Mutating an antibody Fv against HndB

The target is the NADP-reducing hydrogenase subunit HndB from Clostridia, or possibly one domain of it: MISLADLNEIKRSYREPEGVQIVVRLGICGASVGAKEVFETFKNVVKEKGITGVRIYTTGCIGLCSQEPVVDVVVPGMPRVTYTFVTPEKARGIIFHHIERKQIIKEWVIPNLG

The starting antibody Fv has these heavy-chain and light-chain variable domains: VH: QVQLQESGPGLVKPSETLSLTCTVSGFSVSDYDLHWVRQAPGKGLEWLGVIAASGRTHYNTPFTSRLTISVDTSKNQFSLKLSSVTAADTAVYYCARDDVSALAHWGQGTLVTVSS VL: EIVLTQSPDFQSVTPKEKVTITCRASQSVYKFLHWYQQKPDQSPKLLIKHGSELHSGIPSRFSGSGSGTDFTLTINSLEAEDAATYYCQQSFSPPLTFGQGTKLEIK

The two are predicted to dock like this:
């Protein structure tokens, strides 16, 4: 039997990702369509602007090769957003609007695949 | 009932610092991106900068060394300081609130004249 | 810096006519383009946001179109109160910039 106190301790010891995350899909498909350049753009712009608290990393392809470069953005208090066909210019737009101003760029979000 | 109102001295001497305050009501300065825009007499609109709800600032290129935008959440105000002013800084100054990238709410504007 | 060029700089128009004002961006601003109206001695007033979205409280005779680099503000059936200066403004990338303005006068 798990008590309420035990449940609360489990919740405290589990750490959800904190802060802002930018996840660039860099797999076999992504390498051929410039995902590496997009990843480097995010890193360079965040550093140039002195933005802190942003974790930028890569992960593998998730079966969306026709829509690459694909970038997931996580901001605390907002839904997780997936952008497709991301370019270095759009990466700068994502940083300015979504990261700095908490404004999702709806026109670039992956369509609902429901 | 969103309102913004600029206040500050209407006359500033050359080489001194122009200082303006925007007092807002109907919203918290900490929840929105807040802009300063100016308009020299007979001229067009010139964007000066923004302070994001996060506290981050962006300044127009000619002003990066002279302009500071800051927020005072306890007074529900945000402010502009423009150092080393010249006659070219004579303008009507507007504060404005961003609403999903568009400037939907503006103050009435205050004329600041830079003169000896 | 993204330069916005409006055309025309000035236009004298007859009431009830259709008016078209253009704004061209030096590079794509996607849909981050907004239109403002400014009457003498007044603050700018938002008319159109995100290229084509009519702002709350703005008469339906105003409309906007375009994306990317070429944008248009249209006033269908001009009214006397529409005499003003009109500005486009991009919010895609800092520094945020305004067009030079288009002044409309009534004949």
């Amino acid at each position: 039997m798990i008590s309420l106190a035990d449940l609360n301790e489990i919740k405290r010891s589990y750490r959800e990702p904190e802060g802002v995350q930018i996840v660039v899909r860099l797999g076999i498909c992504g390498a051929s369509v410039g995902a590496k350049e997009v990843f480097e753009t995010f890193k360079n712009v965040v550093k140039e602007k002195g933005i802190t608290g942003v974790r930028i990393y890569t992960t593998g392809c998730i079966g969306l090769c026709s829509q690459e470069p694909v970038v997931d953005v996580v901001v605390p208090g907002m839904p997780r957003v997936t952008y497709t066909f991301v370019t270095p210019e759009k990466a700068r737009g994502i940083i300015f609007h979504h990261i700095e101003r908490k404004q999702i760029i709806k026109e670039w979000v992956i369509p609902n695949l429901g | 009932q969103v309102q913004l109102q600029e206040s500050g001295p209407g006359l500033v001497k050359p080489s001194e610092t122009l200082s303006l305050t925007c007092t807002v009501s109907g919203f918290s300065v900490s929840d929105y991106d807040l802009h300063w825009v100016r308009q020299a007499p007979g001229k067009g609109l010139e964007w000066l900068g923004v302070i994001a709800a996060s506290g981050r600032t962006h300044y127009n290129t000619p002003f990066t060394s002279r302009l500071t935008i800051s927020v005072d959440t306890s007074k529900n105000q945000f402010s502009l300081k423009l150092s080393s002013v010249t006659a070219a800084d004579t303008a009507v100054y507007y504060c404005a609130r961003d609403d999903v990238s568009a400037l939907a709410h503006w103050g009435q504007g205050t004329l600041v004249t830079v003169s000896s | 810096e993204i330069v916005l060029t409006q055309s025309p700089d000035f236009q004298s128009v007859t009431p009830k006519e259709k008016v078209t004002i253009t704004c061209r961006a030096s590079q794509s601003v996607y849909k981050f383009l907004h239109w403002y109206q400014q009457k003498p001695d007044q603050s700018p007033k938002l008319l159109i946001k995100h290229g084509s979205e009519l702002h709350s409280g703005i008469p339906s005779r105003f409309s906007g179109s375009g994306s990317g680099t070429d944008f248009t503000l249209t006033i269908n059936s001009l009214e006397a109160e529409d005499a003003a200066t009109y500005y486009c403004q991009q919010s895609f990338s800092p520094p945020l910039t305004f067009g030079q303005g288009t002044k409309l006068e009534i004949k």

The site is mostly helical. It includes the target's charged K49, E89, K90, R92, E100 and R101, the rings of F96, H97 and W108, and the loop residues I51 and I105. Numbering runs sequentially along each chain and follows no antibody scheme. All structures and effects on binding described here come from computation, not experiment.

1. The first variant changes heavy-chain V to D at position 100 and light-chain F to P at position 32. The valine grazes target Q103, and the phenylalanine rests against target H97 and I105. Does predicted binding go up, go down or stay flat? It goes far down, and the starting design is kept. No reliable bound structure emerges. Losing the ring, constraining a loop with proline or adding a charge could each be responsible.

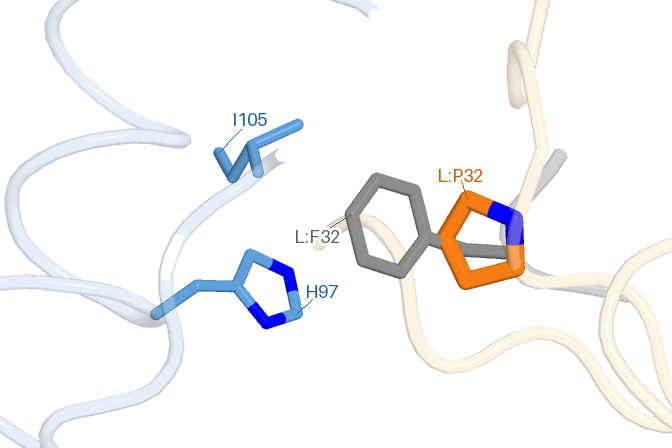
Light-chain F (gray) to P (orange) at position 32 is overlaid on the earlier design's pose, with target H97 and I105 in blue. Here and below, any dashes link polar atoms that lie close in one sampled model; the description keeps to bonds found in a majority of the models.

2. Light-chain P94 lies against target F96. After mutating P to W at position 94, does the antibody bind more or less avidly? Far less avidly, the prediction says, so proline stays. The variant cannot be placed on the target with confidence. Tryptophan may be too bulky here, or the loop may need proline's rigidity.

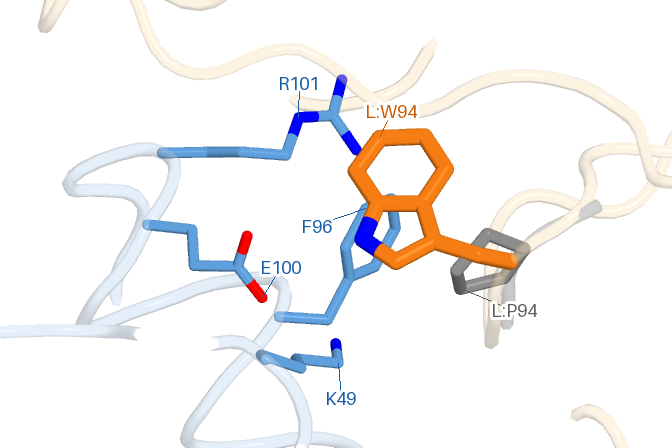
Light-chain P to W at position 94 is overlaid on the earlier pose, with target K49, F96, E100 and R101.

3. This variant pairs heavy-chain V to S at position 100 with light-chain S to D at position 93. The valine brushes target Q103, while the original serine has no stable partner. How does it fare against the best design so far? It fares better in the calculation, and both mutations carry forward. Heavy-chain S100 still only brushes Q103, while light-chain D93 forms a salt bridge with target R92. That charge pair is a plausible cause, though neither mutation is tested alone.

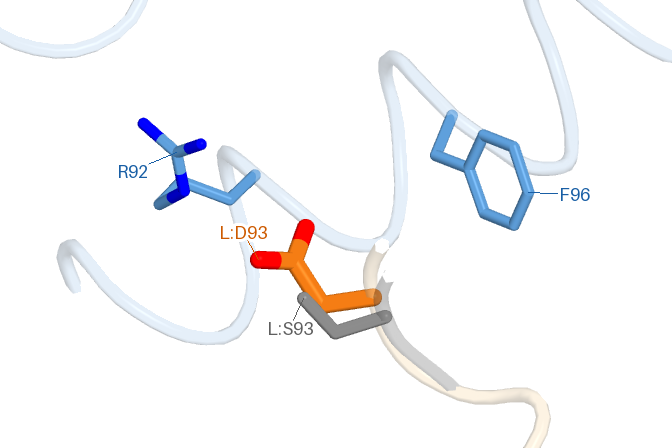
Light-chain S to D at position 93 is shown with target R92 and F96.

4. Heavy-chain R56 hydrogen-bonds to the backbone of target K49 and lies against target E100 in a salt bridge. Light-chain F92 covers target G93 and W108, and its backbone hydrogen-bonds to target H97. Do heavy-chain R to V at position 56 and light-chain F to H at position 92 improve complementarity? No, predicted binding worsens greatly, and both are dropped. There is no trustworthy pose to inspect. Valine cannot supply arginine's polar contacts and histidine is less hydrophobic than phenylalanine, so either could contribute.

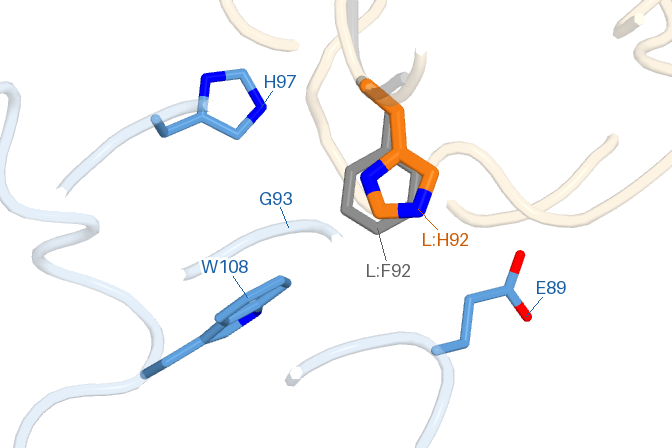
Light-chain F to H at position 92 is shown with target E89, G93, H97 and W108.

5. Heavy-chain H35 only just reaches target R101. Does H to E at position 35 make the antibody stickier? Yes, it is predicted to be stickier, and the mutation is kept. The glutamate forms a salt bridge with target R101, and heavy-chain R56 gains contact with target I51. A negative charge probably complements the target's arginine better than a mostly neutral histidine does.

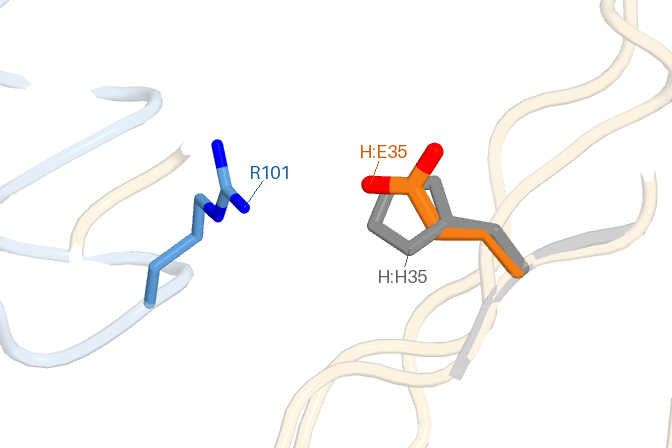
Heavy-chain H to E at position 35 is shown with target R101.

6. Next come heavy-chain H to Y at position 58 and light-chain F to M at position 92. The histidine touches target K49 and F96 and hydrogen-bonds to E100; the phenylalanine meets target G93, W108 and, through its backbone, H97. Is computed binding up, down or flat? It is down, so neither is kept. Tyrosine preserves the histidine's contacts and adds packing against target E100, and light-chain D93 gains a salt bridge with target K49. Methionine retains target H97 and W108 but loses G93. A flat ring may cover that glycine better, although the paired mutations leave the cause open.

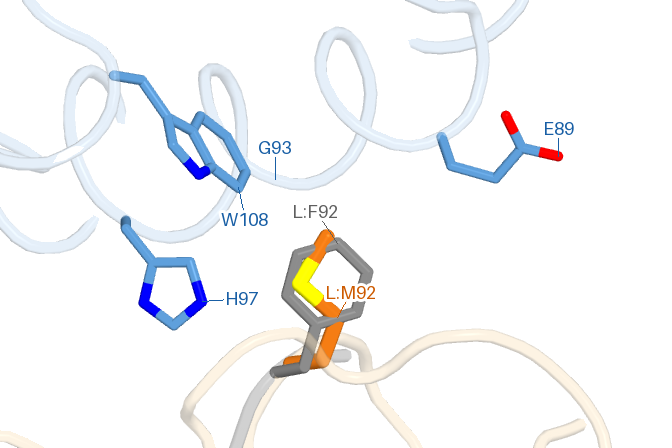
Light-chain F to M at position 92 is shown with target E89, G93, H97 and W108.

7. In the best design so far, heavy-chain R56 leans on target I51 and E100. With R to W at position 56, is binding more or less avid? Apparently neither: modelled binding is about the same, and arginine stays. Tryptophan keeps the contact with target I51, while heavy-chain H58 takes up packing against target E100. This suggests that a positive charge is not essential here.

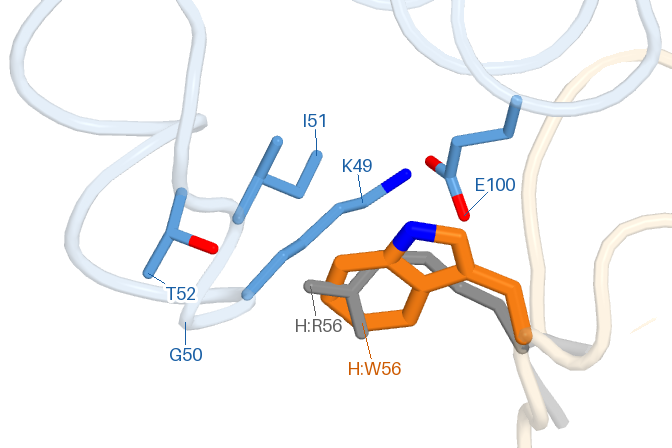
Heavy-chain R to W at position 56 is shown with target K49, G50, I51, T52 and E100.

8. Heavy-chain A52 makes only glancing contact with target E100. How does a variant with A to L at position 52 fare? It is predicted to fare better and becomes the best design so far. Leucine nestles against target E100 and R101, probably filling space that alanine leaves empty. Light-chain D93 also gains a salt bridge with target K49. In exchange, heavy-chain D33 and R56 lose packing against target R101 and E100, respectively, and heavy-chain S54 loses its hydrogen bond to the target E100 backbone.

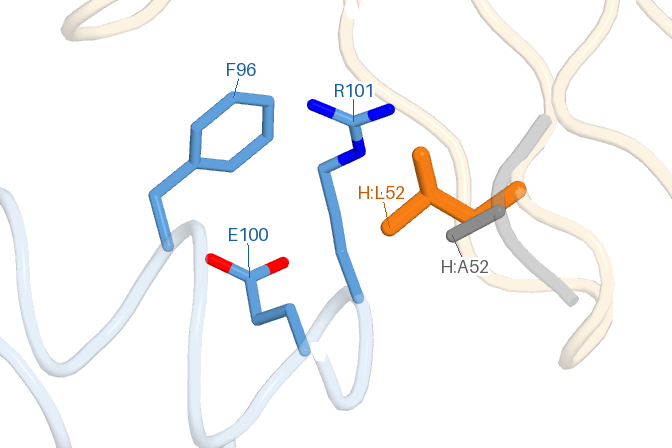
Heavy-chain A to L at position 52 is shown with target F96, E100 and R101.

9. Heavy-chain S101 skims target R101. Does S to P at position 101 improve the fit? No, predicted binding is essentially unchanged, and serine stays. Proline makes no lasting contact with the target, and the serine presumably has little to lose.

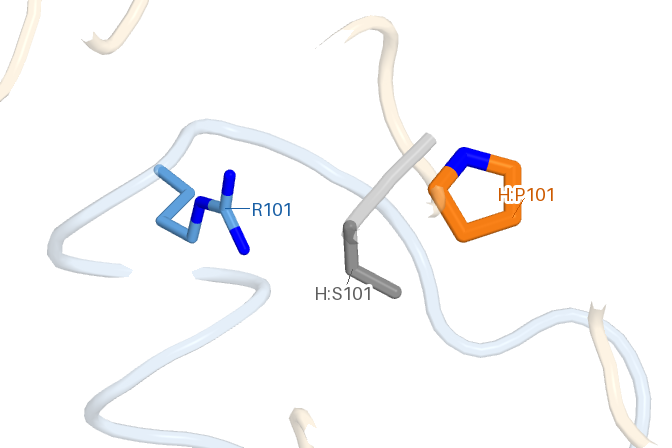
Heavy-chain S to P at position 101 is shown with target R101.

10. Light-chain E53 has no consistent contact with the target. Does E to T at position 53 make the antibody stickier? No, it is computed to be about equally sticky, and the mutation is set aside. Threonine finds no partner either, so the position probably lies too far out to matter.

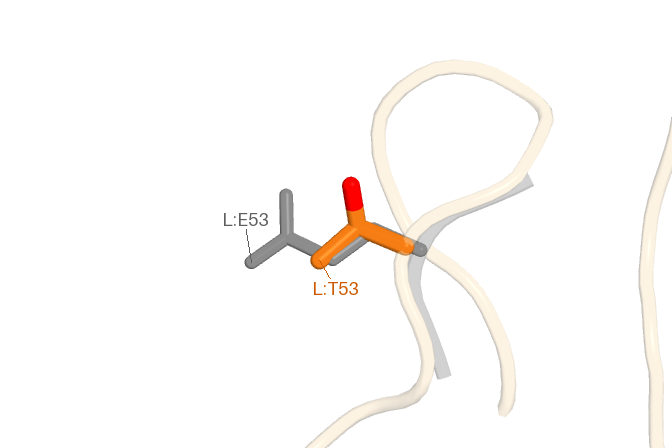
Light-chain E to T at position 53 is shown, with no target residue near enough to draw.

11. Heavy-chain D33 forms a salt bridge with target R101. Does D to N at position 33 send binding up, send it down or leave it flat? The prediction is about flat, and aspartate stays. Asparagine only grazes target R101, and heavy-chain L52 loses its packing there too. These losses do not explain the even result, though other nearby acids may compensate.

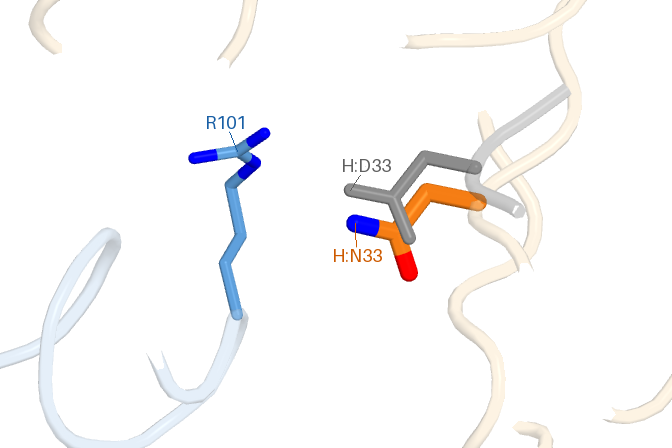
Heavy-chain D to N at position 33 is shown with target R101.

12. Heavy-chain S101, in faint contact with target R101, is varied again. After S to M at position 101, does the antibody bind more or less avidly? Neither, it seems: expected binding is much the same, and the mutation is not kept. Methionine reaches target H97 and Q103, but the cost of ordering its flexible side chain may offset that packing.

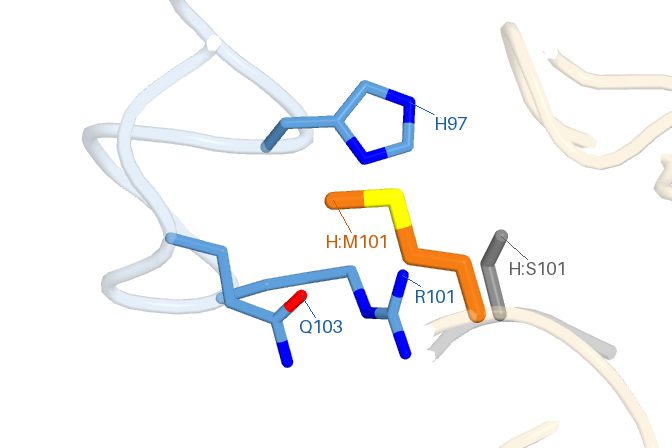
Heavy-chain S to M at position 101 is shown with target H97, R101 and Q103.

13. Light-chain S91 hydrogen-bonds through its backbone to target H97. How does S to Y at position 91 compare with the best design so far? It fares about equally in the prediction, so serine remains. The backbone bond survives and the ring meets target F96 and R101, while heavy-chain R56 loses touch with target I51. The gain and loss may cancel.

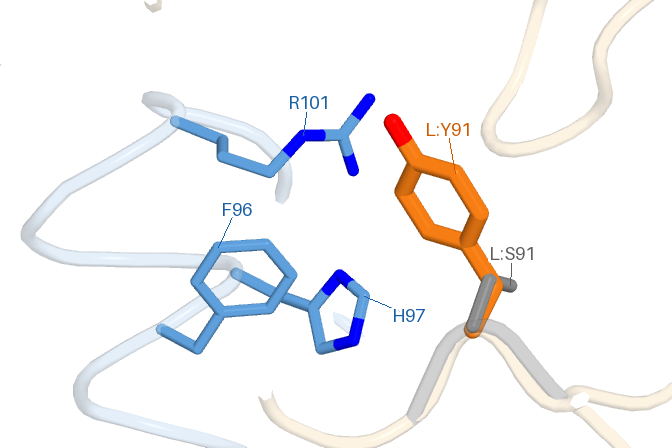
Light-chain S to Y at position 91 is shown with target F96, H97 and R101.

14. Light-chain S28 scarcely reaches target E89. Does S to K at position 28 improve complementarity? No, modelled binding holds roughly level, and lysine is not adopted. Despite its opposite charge, it too only brushes target E89, perhaps because it remains largely in solvent. Heavy-chain R56 also loses its contact with target I51.

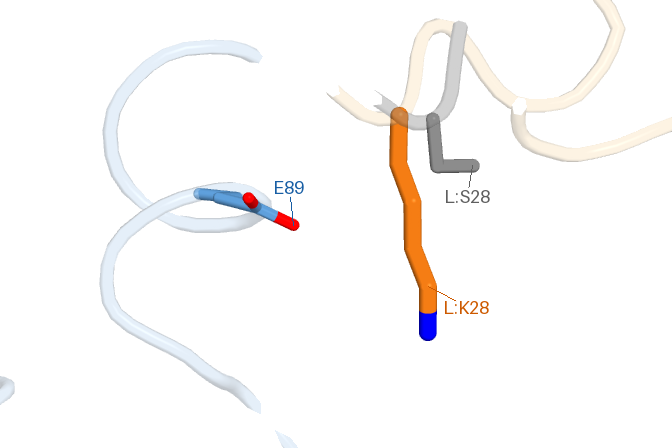
Light-chain S to K at position 28 is shown with target E89.

15. Light-chain Y30 sits against target K90 and W108. Does Y to H at position 30 make a stickier antibody? No, it is predicted to be about as sticky, and tyrosine stays. Histidine keeps those contacts and adds packing and a hydrogen bond with target E89. Either ring seems able to serve this patch.

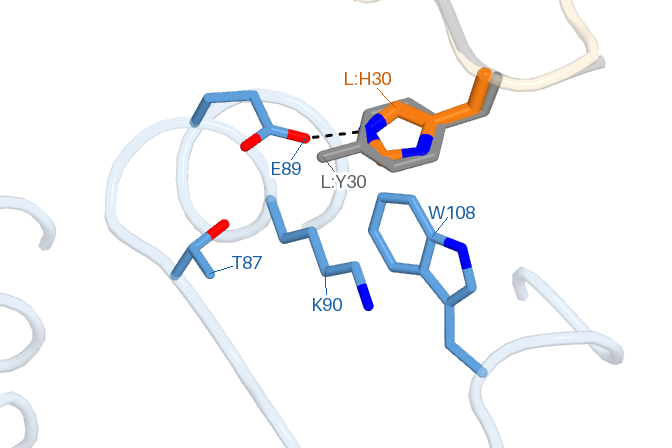
Light-chain Y to H at position 30 is shown with target T87, E89, K90 and W108.

The best design overall is variant 8, which differs from the start in heavy-chain E35, L52 and S100 and light-chain D93. Its interface is modelled with confidence, and its predicted binding is far better than that of the starting design.

Its sequence is: VH: QVQLQESGPGLVKPSETLSLTCTVSGFSVSDYDLEWVRQAPGKGLEWLGVILASGRTHYNTPFTSRLTISVDTSKNQFSLKLSSVTAADTAVYYCARDDSSALAHWGQGTLVTVSS VL: EIVLTQSPDFQSVTPKEKVTITCRASQSVYKFLHWYQQKPDQSPKLLIKHGSELHSGIPSRFSGSGSGTDFTLTINSLEAEDAATYYCQQSFDPPLTFGQGTKLEIK

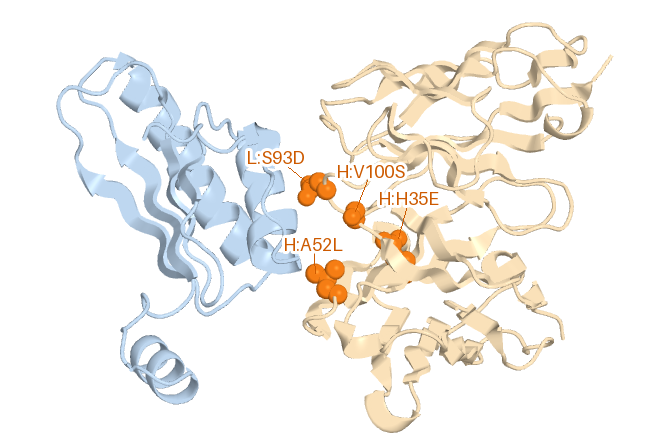
The whole final complex shows the target in pale blue and the antibody in pale orange, with side chains that differ from the start as orange spheres.

The predictions favor acidic side chains facing this target's basic ones: heavy-chain D33 and D98 at target R101, and light-chain D93 at target K49 and R92. Heavy-chain position 33 tolerates asparagine, and the benefit of light-chain D93 is seen only together with heavy-chain S100. Glutamate is favored at heavy-chain position 35, although its salt bridge is not evident in the final model. Beside these charges, heavy-chain position 52 does better with leucine's hydrophobic bulk against target E100 and R101. Heavy-chain H58 and R56 engage target K49 and E100, with tryptophan an acceptable substitute for the arginine.

On the light chain, the favored design sets rings against the target: tyrosine or histidine at position 30 on target K90 and W108, F32 on target H97 and I105, and F92 on target E89, G93 and W108. Light-chain P94 and L96 give target F96 a nonpolar surface, while the backbones of light-chain positions 91 and 92 hydrogen-bond to target H97.

The predictions argue against tryptophan at light-chain position 94. They also disfavor light-chain P32 with heavy-chain D100, light-chain H92 with heavy-chain V56, and light-chain M92 with heavy-chain Y58, each of which removes an interface phenylalanine. The substitutions tried at heavy-chain position 101 and light-chain positions 28, 53 and 91 offer no clear predicted gain, even where they add contacts.